Engineer: The target is a MIP18 family-like domain-containing protein from unclassified Candidatus Omnitrophota, and the binder is an antibody Fv.

Target: MGTQLTREDVIAVAKQCFDPEIPVNIWDLGLIYDIDIPSGSDDVHIKMSLTSKACPAAQQIPEMLRSKLKVSGKTREIKIDLVFDPVWTPERISAEGKKKLGLLEE

Starting design: VH: QVQLQQSGAELVKPGASVKISCKASGYSFDYSRMNWVKQRPGKGLEWIGQILPLFDFVNYNGKFKGKATLTADKSSSTAYMQFSSLTSEDSAVYFCARSPLKKPSGDIYWGQGTTLTVSS VL: DIQMTQTTSSLSASLGDRVSISCRASQDIKGYLNWYQQKPDGTVKLLIHYASNLKSGVPSRFSGSGFGTDYSLTITNLEQEDIATYFCQQDYSRLWTFGAGTKLEIK

The two are predicted to dock like this:
């Protein structure tokens, strides 16, 4: 495998992370706001949100993502910022996410 | 303890509107679908539609589009079904039924039913 | 729409009997089949989900089987409290559809 985590690797891992109450991965839910890999840095910075602050089980999602990135076998220091500005809205859900929720005809 | 408490029986005249409520407790109201089902004697069970309160997304059985309007009030954990232009064909028992987002699941619960009588 | 067919509209059986209720879907529903019991007072509850999974609190004398288009509900050691109408329902599509129901009576 390559030695460094890429943006595409982060996306692939995010597609394996699921919201505990919504049966859709966190990428298709639009919970990943930004993935930044600064030039010359060993860090990857991920800005993400949750569908609601009020769900205690959802507060575990950032650590789930971090853990899965670590076991990917590629290295970088993973920094995850959990933000609620802007507030997540359903408009961020991908077409694939909407299909899985039964919100689009198949 | 999941509970769905529906509003009481309604007796209304043809052409009127009615709004039936379903108050939920014991689960995450916003994160579950609320279904509505019609039962007339001898006609079996018909699915009217469902609402997902988290997104205010409503799916209707095409047969009931324009007849029924599904809404939800997240702050009171209450789902509503409003009928317009009532006819005798709308006389039935109406159920709300909670279903989870994840499938398959055994956590489907029904309300007690609301009898609607449309009498001229 | 997926049509659900229960060809038997009513059954009459004795206490202690074993009965089976059939349900057929108009297309493959991949096991996404639920069974409901409606008591004479109108109360509806889930018995079986995903063809064969018994809901918590339902007596083990209830069981479900099937896959694809053909499903059945079996009640062994029939009891008085089992007097009810039994409906199958597919949960494969977003649009729920129900069988017409099978009324069980004790003779």
């Amino acid at each position: 495998m390559g030695t460094q985590l890429t943006r595409e690797d982060v996306i692939a891992v995010a597609k394996q992370c699921f919201d505990p109450e919504i049966p859709v991965n966190i990428w298709d839910l639009g919970l990943i706001y930004d993935i930044d890999i600064p030039s010359g840095s060993d860090d990857v910075h991920i800005k993400m949100s949750l569908t609601s602050k009020a769900c205690p089980a959802a507060q575990q999602i950032p650590e789930m993502l971090r853990s899965k990135l670590k076991v990917s076998g590629k290295t970088r220091e993973i920094k995850i910022d959990l933000v609620f500005d802007p507030v997540w809205t359903p408009e961020r859900i991908s077409a694939e996410g909407k299909k899985k929720l039964g919100l689009l005809e198949e | 303890q999941v509970q769905l408490q529906q509003s009481g029986a309604e007796l209304v005249k043809p052409g009127a509107s009615v709004k039936i409520s379903c108050k939920a407790s014991g689960y995450s109201f916003d994160y579950s679908r609320m279904n509505w089902v019609k039962q007339r004697p001898g006609k079996g069970l018909e699915w009217i539609g469902q609402i997902l309160p988290l997104f205010d997304f409503v799916n209707y059985n095409g047969k009931f589009k324009g007849k029924a309007t599904l809404t939800a009030d997240k702050s009171s954990s209450t789902a509503y079904m409003q009928f317009s232009s009532l006819t005798s064909e709308d006389s039935a028992v109406y159920f709300c039924a909670r279903s989870p987002l994840k499938k398959p699941s055994g956590d489907i619960y029904w309300g007690q039913g609301t009898t609607l009588t449309v009498s001229s | 729409d997926i049509q659900m067919t229960q060809t038997t509209s009513s059954l009459s059986a004795s206490l202690g009997d074993r009965v089976s209720i059939s349900c057929r879907a108009s297309q493959d529903i991949k096991g996404y089949l639920n069974w409901y019991q409606q008591k004479p007072d109108g109360t509806v509850k889930l018995l079986i989900h995903y063809a064969s999974n018994l809901k918590s609190g339902v007596p083990s004398r209830f069981s479900g089987s099937g896959f694809g288009t053909d499903y059945s509900l079996t009640i062994t050691n029939l009891e008085q409290e089992d007097i009810a109408t039994y409906f199958c329902q597919q949960d494969y599509s977003r649009l729920w559809t129900f069988g017409a129901g099978t009324k069980l009576e004790i003779k």

How does it sit?

Analyst: The structures and binding changes here are all computed, not measured. Numbering is sequential along each chain; H: and L: mark the antibody's heavy and light chains, and unprefixed residues are the target's.

H:Tyr31, H:Leu54, H:Leu101 and H:Lys102 gather around the loop from Glu21 to Pro23. H:Phe55 lies against Trp88, Pro90, Ile93, Leu101 and Leu103, and H:Phe57 also meets Leu103. H:Arg33 and H:Asn59 hydrogen-bond to the backbone of Leu101 and Gly102 respectively, while L:Arg94 forms a salt bridge with Glu105.

Engineer: Take H:leucine 101 to threonine. The leucine rests on Ile22 and Pro23. Is the substitution worth keeping?

Analyst: No, predicted binding declines, so the starting design stays the parent, the basis for the next mutant. No reliable pose emerges; threonine may cover that nonpolar spot less well.

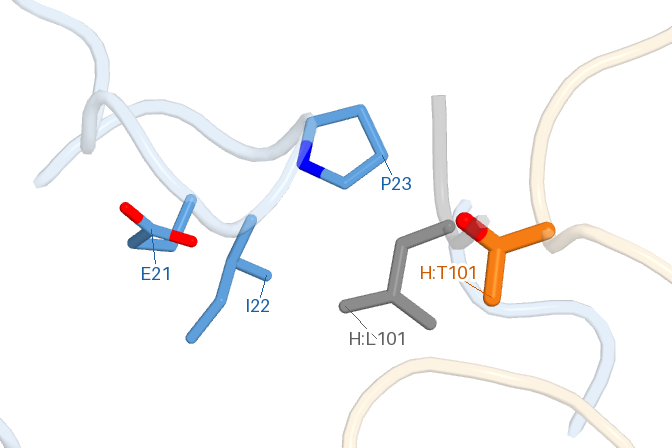
H:leucine 101 to threonine near Glu21, Ile22 and Pro23, with the old side chain gray, the new orange and target residues blue. Here and below, any dashes link polar atoms that lie close in one sampled model; only those that persist from model to model count as bonds in the text.

Engineer: Consider H:tyrosine 31 to histidine, H:leucine 54 to valine and L:arginine 94 to lysine. The originals touch Glu21 and Ile22, Ile22 alone, and Glu105, respectively. Harmful or helpful?

Analyst: Helpful, the model says, and this becomes the parent. H:His31 keeps tyrosine's contacts, adds Cys55 and hydrogen-bonds to Glu21 and Thr51. H:Val54 grazes Thr51, Trp88 and Pro90. L:Lys94 pairs with Glu106 and bonds to the Leu104 backbone. Elsewhere, H:Ser28 gains a hydrogen bond while H:Arg33 loses its own. Histidine's polar ring plausibly suits this site, but the credit is shared.

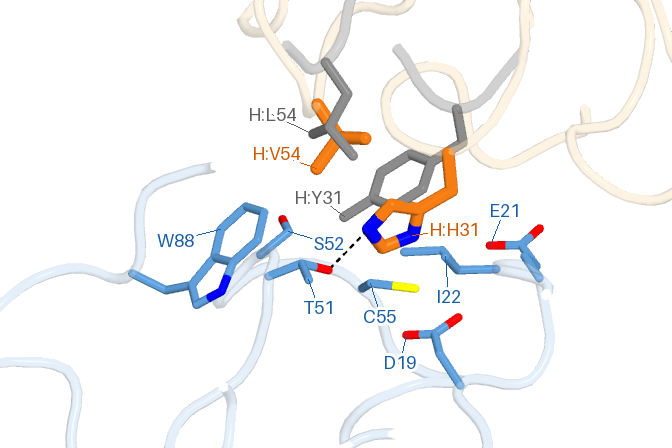
H:tyrosine 31 to histidine and H:leucine 54 to valine near Glu21, Ile22, Thr51 and Trp88.

Engineer: H:Phe55 now contacts Ile22, Trp88, Ile93, Leu101 and Leu103. How does H:phenylalanine 55 to valine change engagement?

Analyst: It greatly weakens predicted engagement, leaving no dependable pose. Valine is probably too short to span this hydrophobic patch.

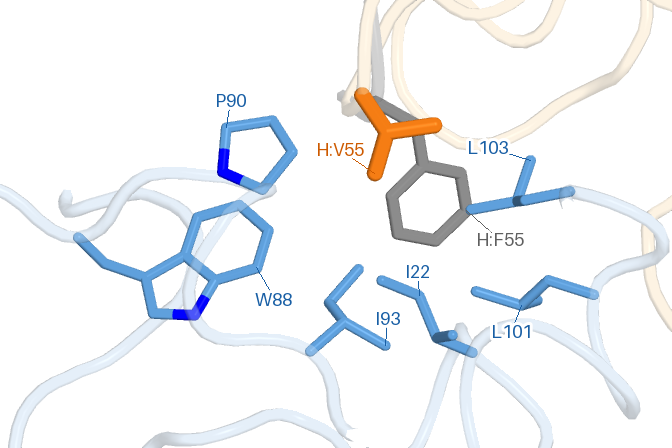
H:phenylalanine 55 to valine beside Trp88, Ile93, Leu101 and Leu103.

Engineer: Would you keep H:phenylalanine 55 to methionine, at that same patch, with H:leucine 101 to phenylalanine, where leucine touches Ile22?

Analyst: No, modelled binding falls steeply and the pose is uncertain. Flexible methionine may replace a flat ring poorly, though either substitution could be responsible.

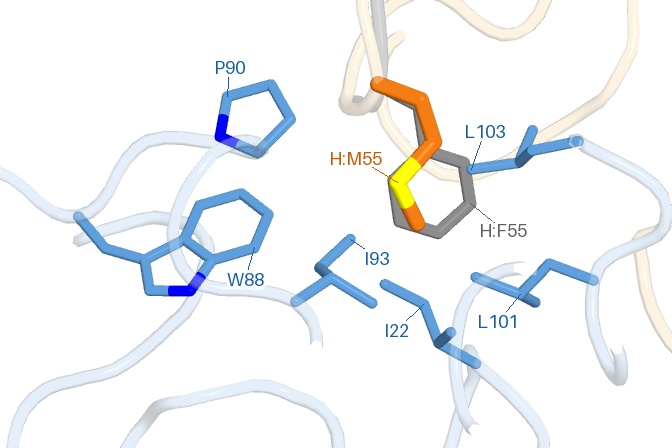
H:phenylalanine 55 to methionine beside Trp88, Ile93 and Leu103.

Engineer: H:Phe57 leans on Leu103. Is H:phenylalanine 57 to tryptophan harmful or helpful?

Analyst: Harmful, by prediction. With no trustworthy pose, I can only suspect that the larger ring fits badly.

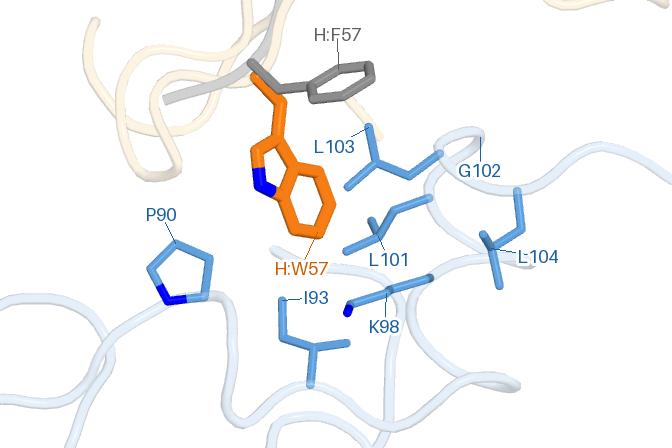
H:phenylalanine 57 to tryptophan near Leu101, Gly102 and Leu103.

Engineer: How does engagement respond to H:phenylalanine 55 to valine plus H:asparagine 59 to isoleucine? One sits on the hydrophobic patch; the other only brushes Gly102.

Analyst: Computed engagement weakens sharply, with no settled pose. The valine does that alone, so we learn only that isoleucine fails to rescue it.

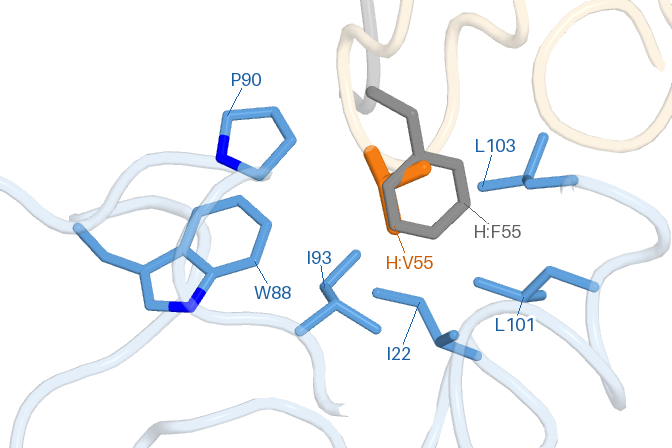
H:phenylalanine 55 to valine among Ile22, Trp88, Ile93 and Leu103.

Engineer: Back at the Leu103 contact, is H:phenylalanine 57 to aspartate worth adopting?

Analyst: No, expected binding drops heavily, and placement is unclear. A small charged group probably makes a poor partner for leucine, especially near the target's acidic tail.

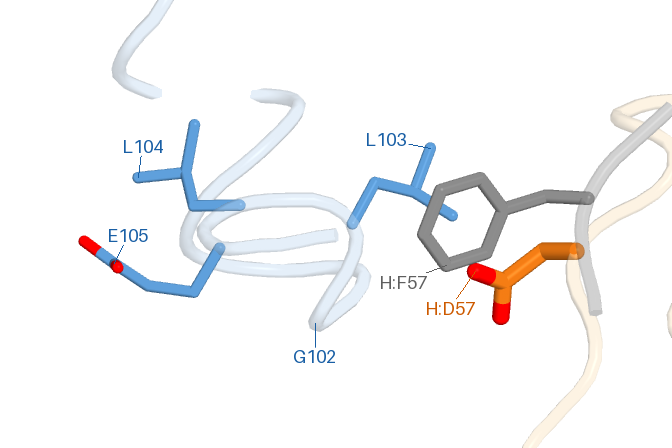
H:phenylalanine 57 to aspartate near Leu103, Leu104 and Glu105.

Engineer: Combine H:serine 28 to aspartate, H:leucine 101 to glutamine and L:lysine 94 to arginine. The serine bonds to Glu21, the leucine meets Ile22, and the lysine holds Leu104 and Glu106. Helpful or harmful?

Analyst: Very harmful in the model, which finds no convincing pose. Aspartate might repel Glu21 and glutamine might suit Ile22 poorly, but their effects can't be separated.

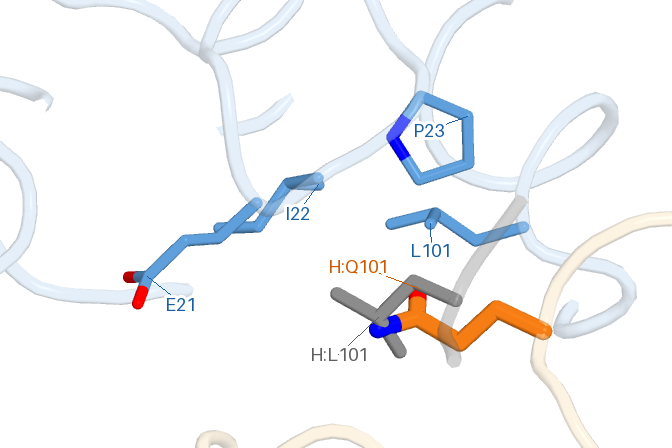
H:leucine 101 to glutamine near Glu21, Ile22 and Pro23.

Engineer: What do H:arginine 33 to tryptophan and H:lysine 102 to arginine do to engagement? The arginine skims Leu101; the lysine bonds to the Pro20 backbone and lies along Glu21 and Pro23.

Analyst: They weaken predicted engagement. Both add bulk, so crowding is possible, but the pose is too uncertain to tell.

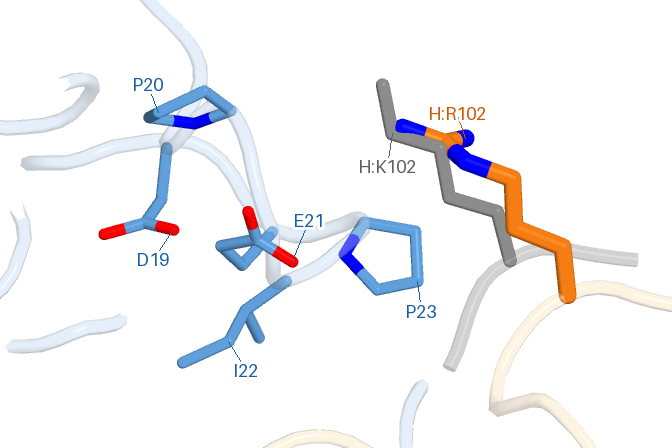
H:lysine 102 to arginine beside Pro20, Glu21 and Pro23.

Engineer: H:Ser28 hydrogen-bonds to Glu21. Would you keep H:serine 28 to phenylalanine?

Analyst: Yes, predicted binding improves greatly, making this the parent. The ring settles against Ser52, Ala54 and Cys55. Covering that loop apparently outweighs losing both the hydrogen bond and H:Phe55's contact with Ile22.

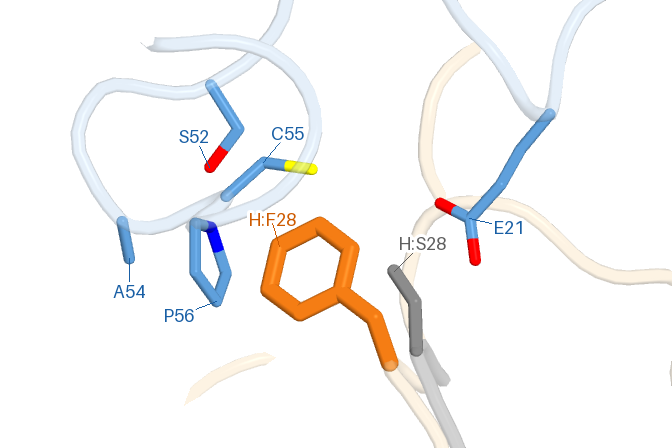
H:serine 28 to phenylalanine near Glu21, Ser52, Ala54 and Cys55.

Engineer: Are H:leucine 52 to arginine and L:tyrosine 92 to lysine harmful or helpful? The leucine just reaches Leu101 and Leu103; the tyrosine has no stable contact.

Analyst: Helpful, as modelled, and both enter the parent. H:Arg52 hydrogen-bonds to the backbone of Leu101 and Gly102, likely using carbonyls exposed at a helix end. H:Val54 also settles onto Trp88. L:Lys92 makes no lasting contact, so arginine is the likelier contributor, though it isn't tested alone.

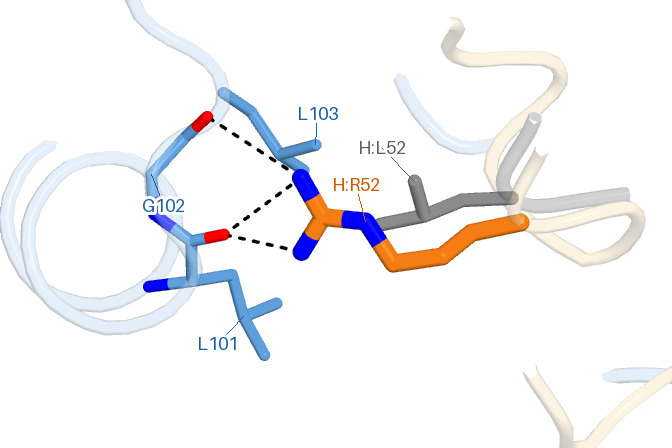
H:leucine 52 to arginine beside Leu101, Gly102 and Leu103.

Engineer: H:Val54 touches Thr51 and Trp88, and H:Phe57 touches Leu103 and Glu106. How do H:valine 54 to isoleucine and H:phenylalanine 57 to leucine affect engagement?

Analyst: Computed engagement is much weaker. Isoleucine keeps valine's partners, but leucine scarcely reaches Leu103, and H:Phe55 trades Trp88 for Pro90. The lost ring, the displaced neighbor or both may be responsible.

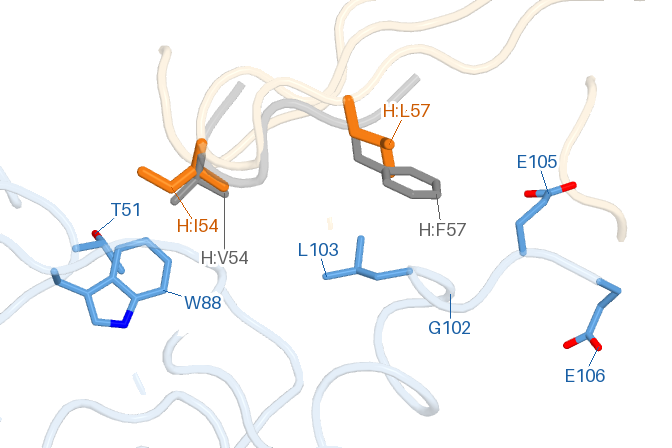
H:valine 54 to isoleucine and H:phenylalanine 57 to leucine near Thr51, Trp88, Leu103 and Glu106.

Engineer: H:Leu101 now only grazes Glu21, Ile22 and Pro23. Is H:leucine 101 to phenylalanine worth keeping by itself?

Analyst: No, predicted binding declines. The ring does press on Ile22 and Pro23, but H:Lys102 loses Ile22. Since threonine also fares worse, leucine's size and shape may suit this spot.

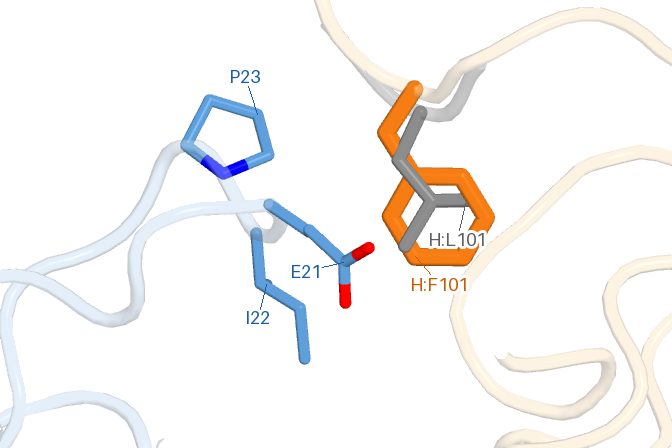
H:leucine 101 to phenylalanine beside Glu21, Ile22 and Pro23.

Engineer: Take H:phenylalanine 28 to leucine, H:arginine 52 to valine and H:leucine 101 to lysine. The originals respectively cover Ala54, Cys55 and Pro56, bond to Leu101 and Gly102, and brush the Ile22 loop. Harmful or helpful?

Analyst: Strongly harmful, the model predicts, with no secure pose. Valine cannot make arginine's hydrogen bonds and leucine offers less surface than phenylalanine, but the blame can't be apportioned.

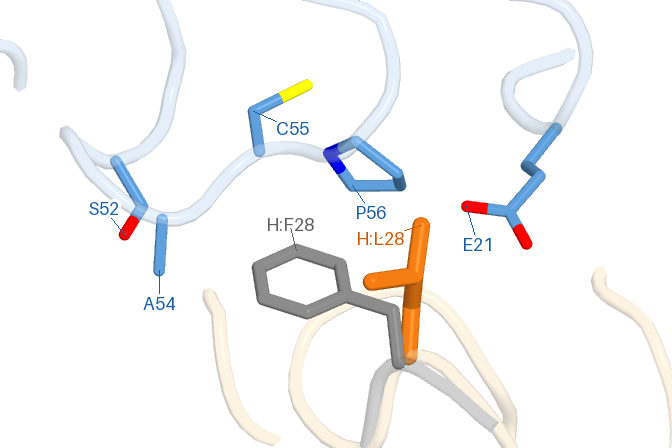
H:phenylalanine 28 to leucine, overlaid on the parent's pose near Ala54, Cys55 and Pro56.

Engineer: How does engagement change with H:phenylalanine 28 to aspartate, H:phenylalanine 57 to tyrosine and H:aspartate 107 to histidine? The first ring covers Ala54 to Pro56, the second Leu103 and Glu106; H:Asp107 has no steady partner.

Analyst: Modelled engagement weakens greatly. Neither H:Asp28 nor H:His107 holds a contact, H:Tyr57 keeps only Leu103, and H:His31 loses its bond to Glu21. Uncovering the Ala54 loop is a plausible cause, though not an isolated one.

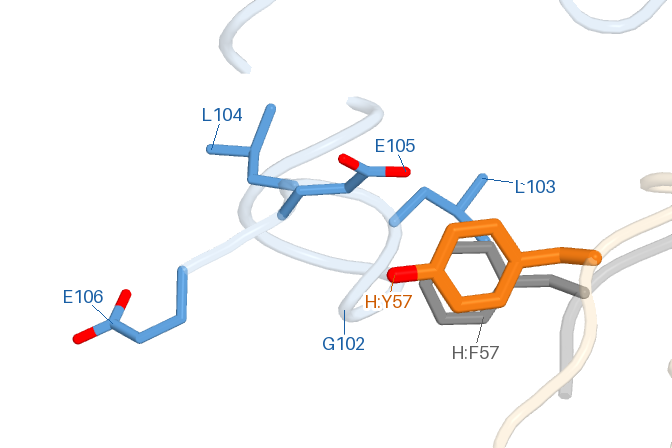
H:phenylalanine 57 to tyrosine near Leu103, Glu105 and Glu106.

Engineer: Would you adopt H:arginine 52 to isoleucine with H:phenylalanine 55 to asparagine? The arginine holds the backbone at Leu101 and Gly102; the ring meets Trp88, Ile93, Leu101 and Leu103.

Analyst: No, expected binding falls sharply, without a reliable pose. The pair likely mismatches both sites, putting a hydrocarbon by carbonyls and an amide by hydrophobic side chains.

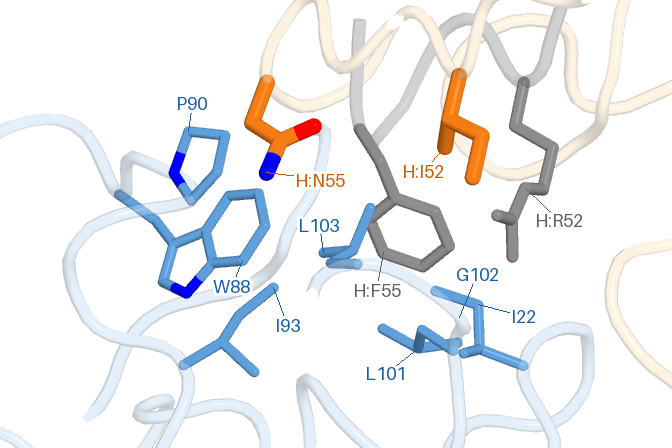
H:arginine 52 to isoleucine and H:phenylalanine 55 to asparagine near Trp88, Leu101, Gly102 and Leu103.

Engineer: And H:phenylalanine 55 to asparagine alone, on that patch: helpful or harmful?

Analyst: Very harmful by prediction, again with uncertain placement. Even with H:Arg52 intact, the patch seems to need a broad nonpolar face, which neither asparagine nor valine supplies.

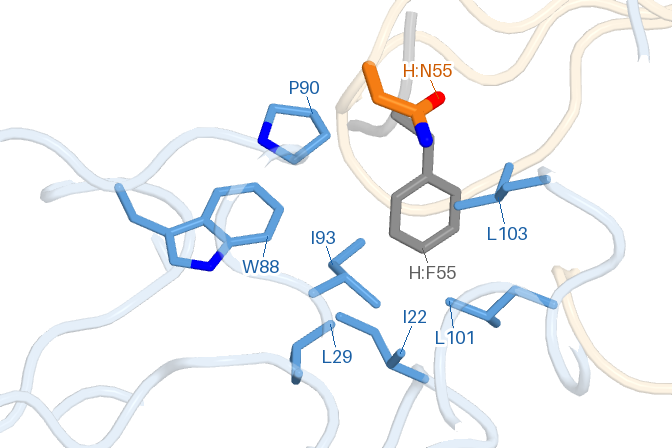
H:phenylalanine 55 to asparagine, overlaid on the parent's pose near Trp88, Ile93, Leu101 and Leu103.

Engineer: Which design comes out best?

Analyst: The one carrying H:Phe28, H:His31, H:Arg52, H:Val54, L:Lys92 and L:Lys94. Its modelled interface is confident, and its predicted binding is far better than the starting design's.

Final design: VH: QVQLQQSGAELVKPGASVKISCKASGYFFDHSRMNWVKQRPGKGLEWIGQIRPVFDFVNYNGKFKGKATLTADKSSSTAYMQFSSLTSEDSAVYFCARSPLKKPSGDIYWGQGTTLTVSS VL: DIQMTQTTSSLSASLGDRVSISCRASQDIKGYLNWYQQKPDGTVKLLIHYASNLKSGVPSRFSGSGFGTDYSLTITNLEQEDIATYFCQQDKSKLWTFGAGTKLEIK

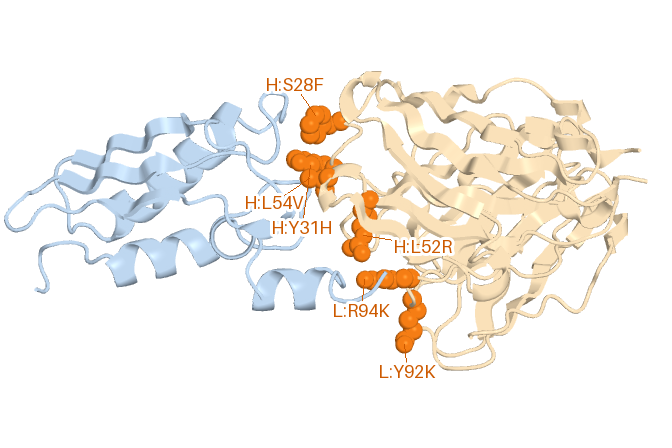
The final complex, with the target pale blue, the binder pale orange and side chains differing from the start as orange spheres.

Engineer: What does this target want from a binder?

Analyst: The predictions favor three phenylalanines: H:Phe28 over Ala54, Cys55 and Pro56; H:Phe55 against Trp88, Ile93, Leu101 and Leu103; and H:Phe57 on Leu103 and Glu106. Around them, they favor hydrogen-bonding side chains: H:His31 to Glu21 and Thr51, H:Arg52 to the Leu101 and Gly102 backbone, H:Lys102 to the Pro20 backbone, and L:Lys94, which ends up at the Gly102 backbone. Compact H:Val54 fits by Thr51 and Trp88. Evidence for these supporting residues comes from combined substitutions, so it is less certain.

The predictions argue against small or polar replacements for the rings, tryptophan at H:57, and exchanging H:Leu101 for threonine or phenylalanine, however light its contacts look.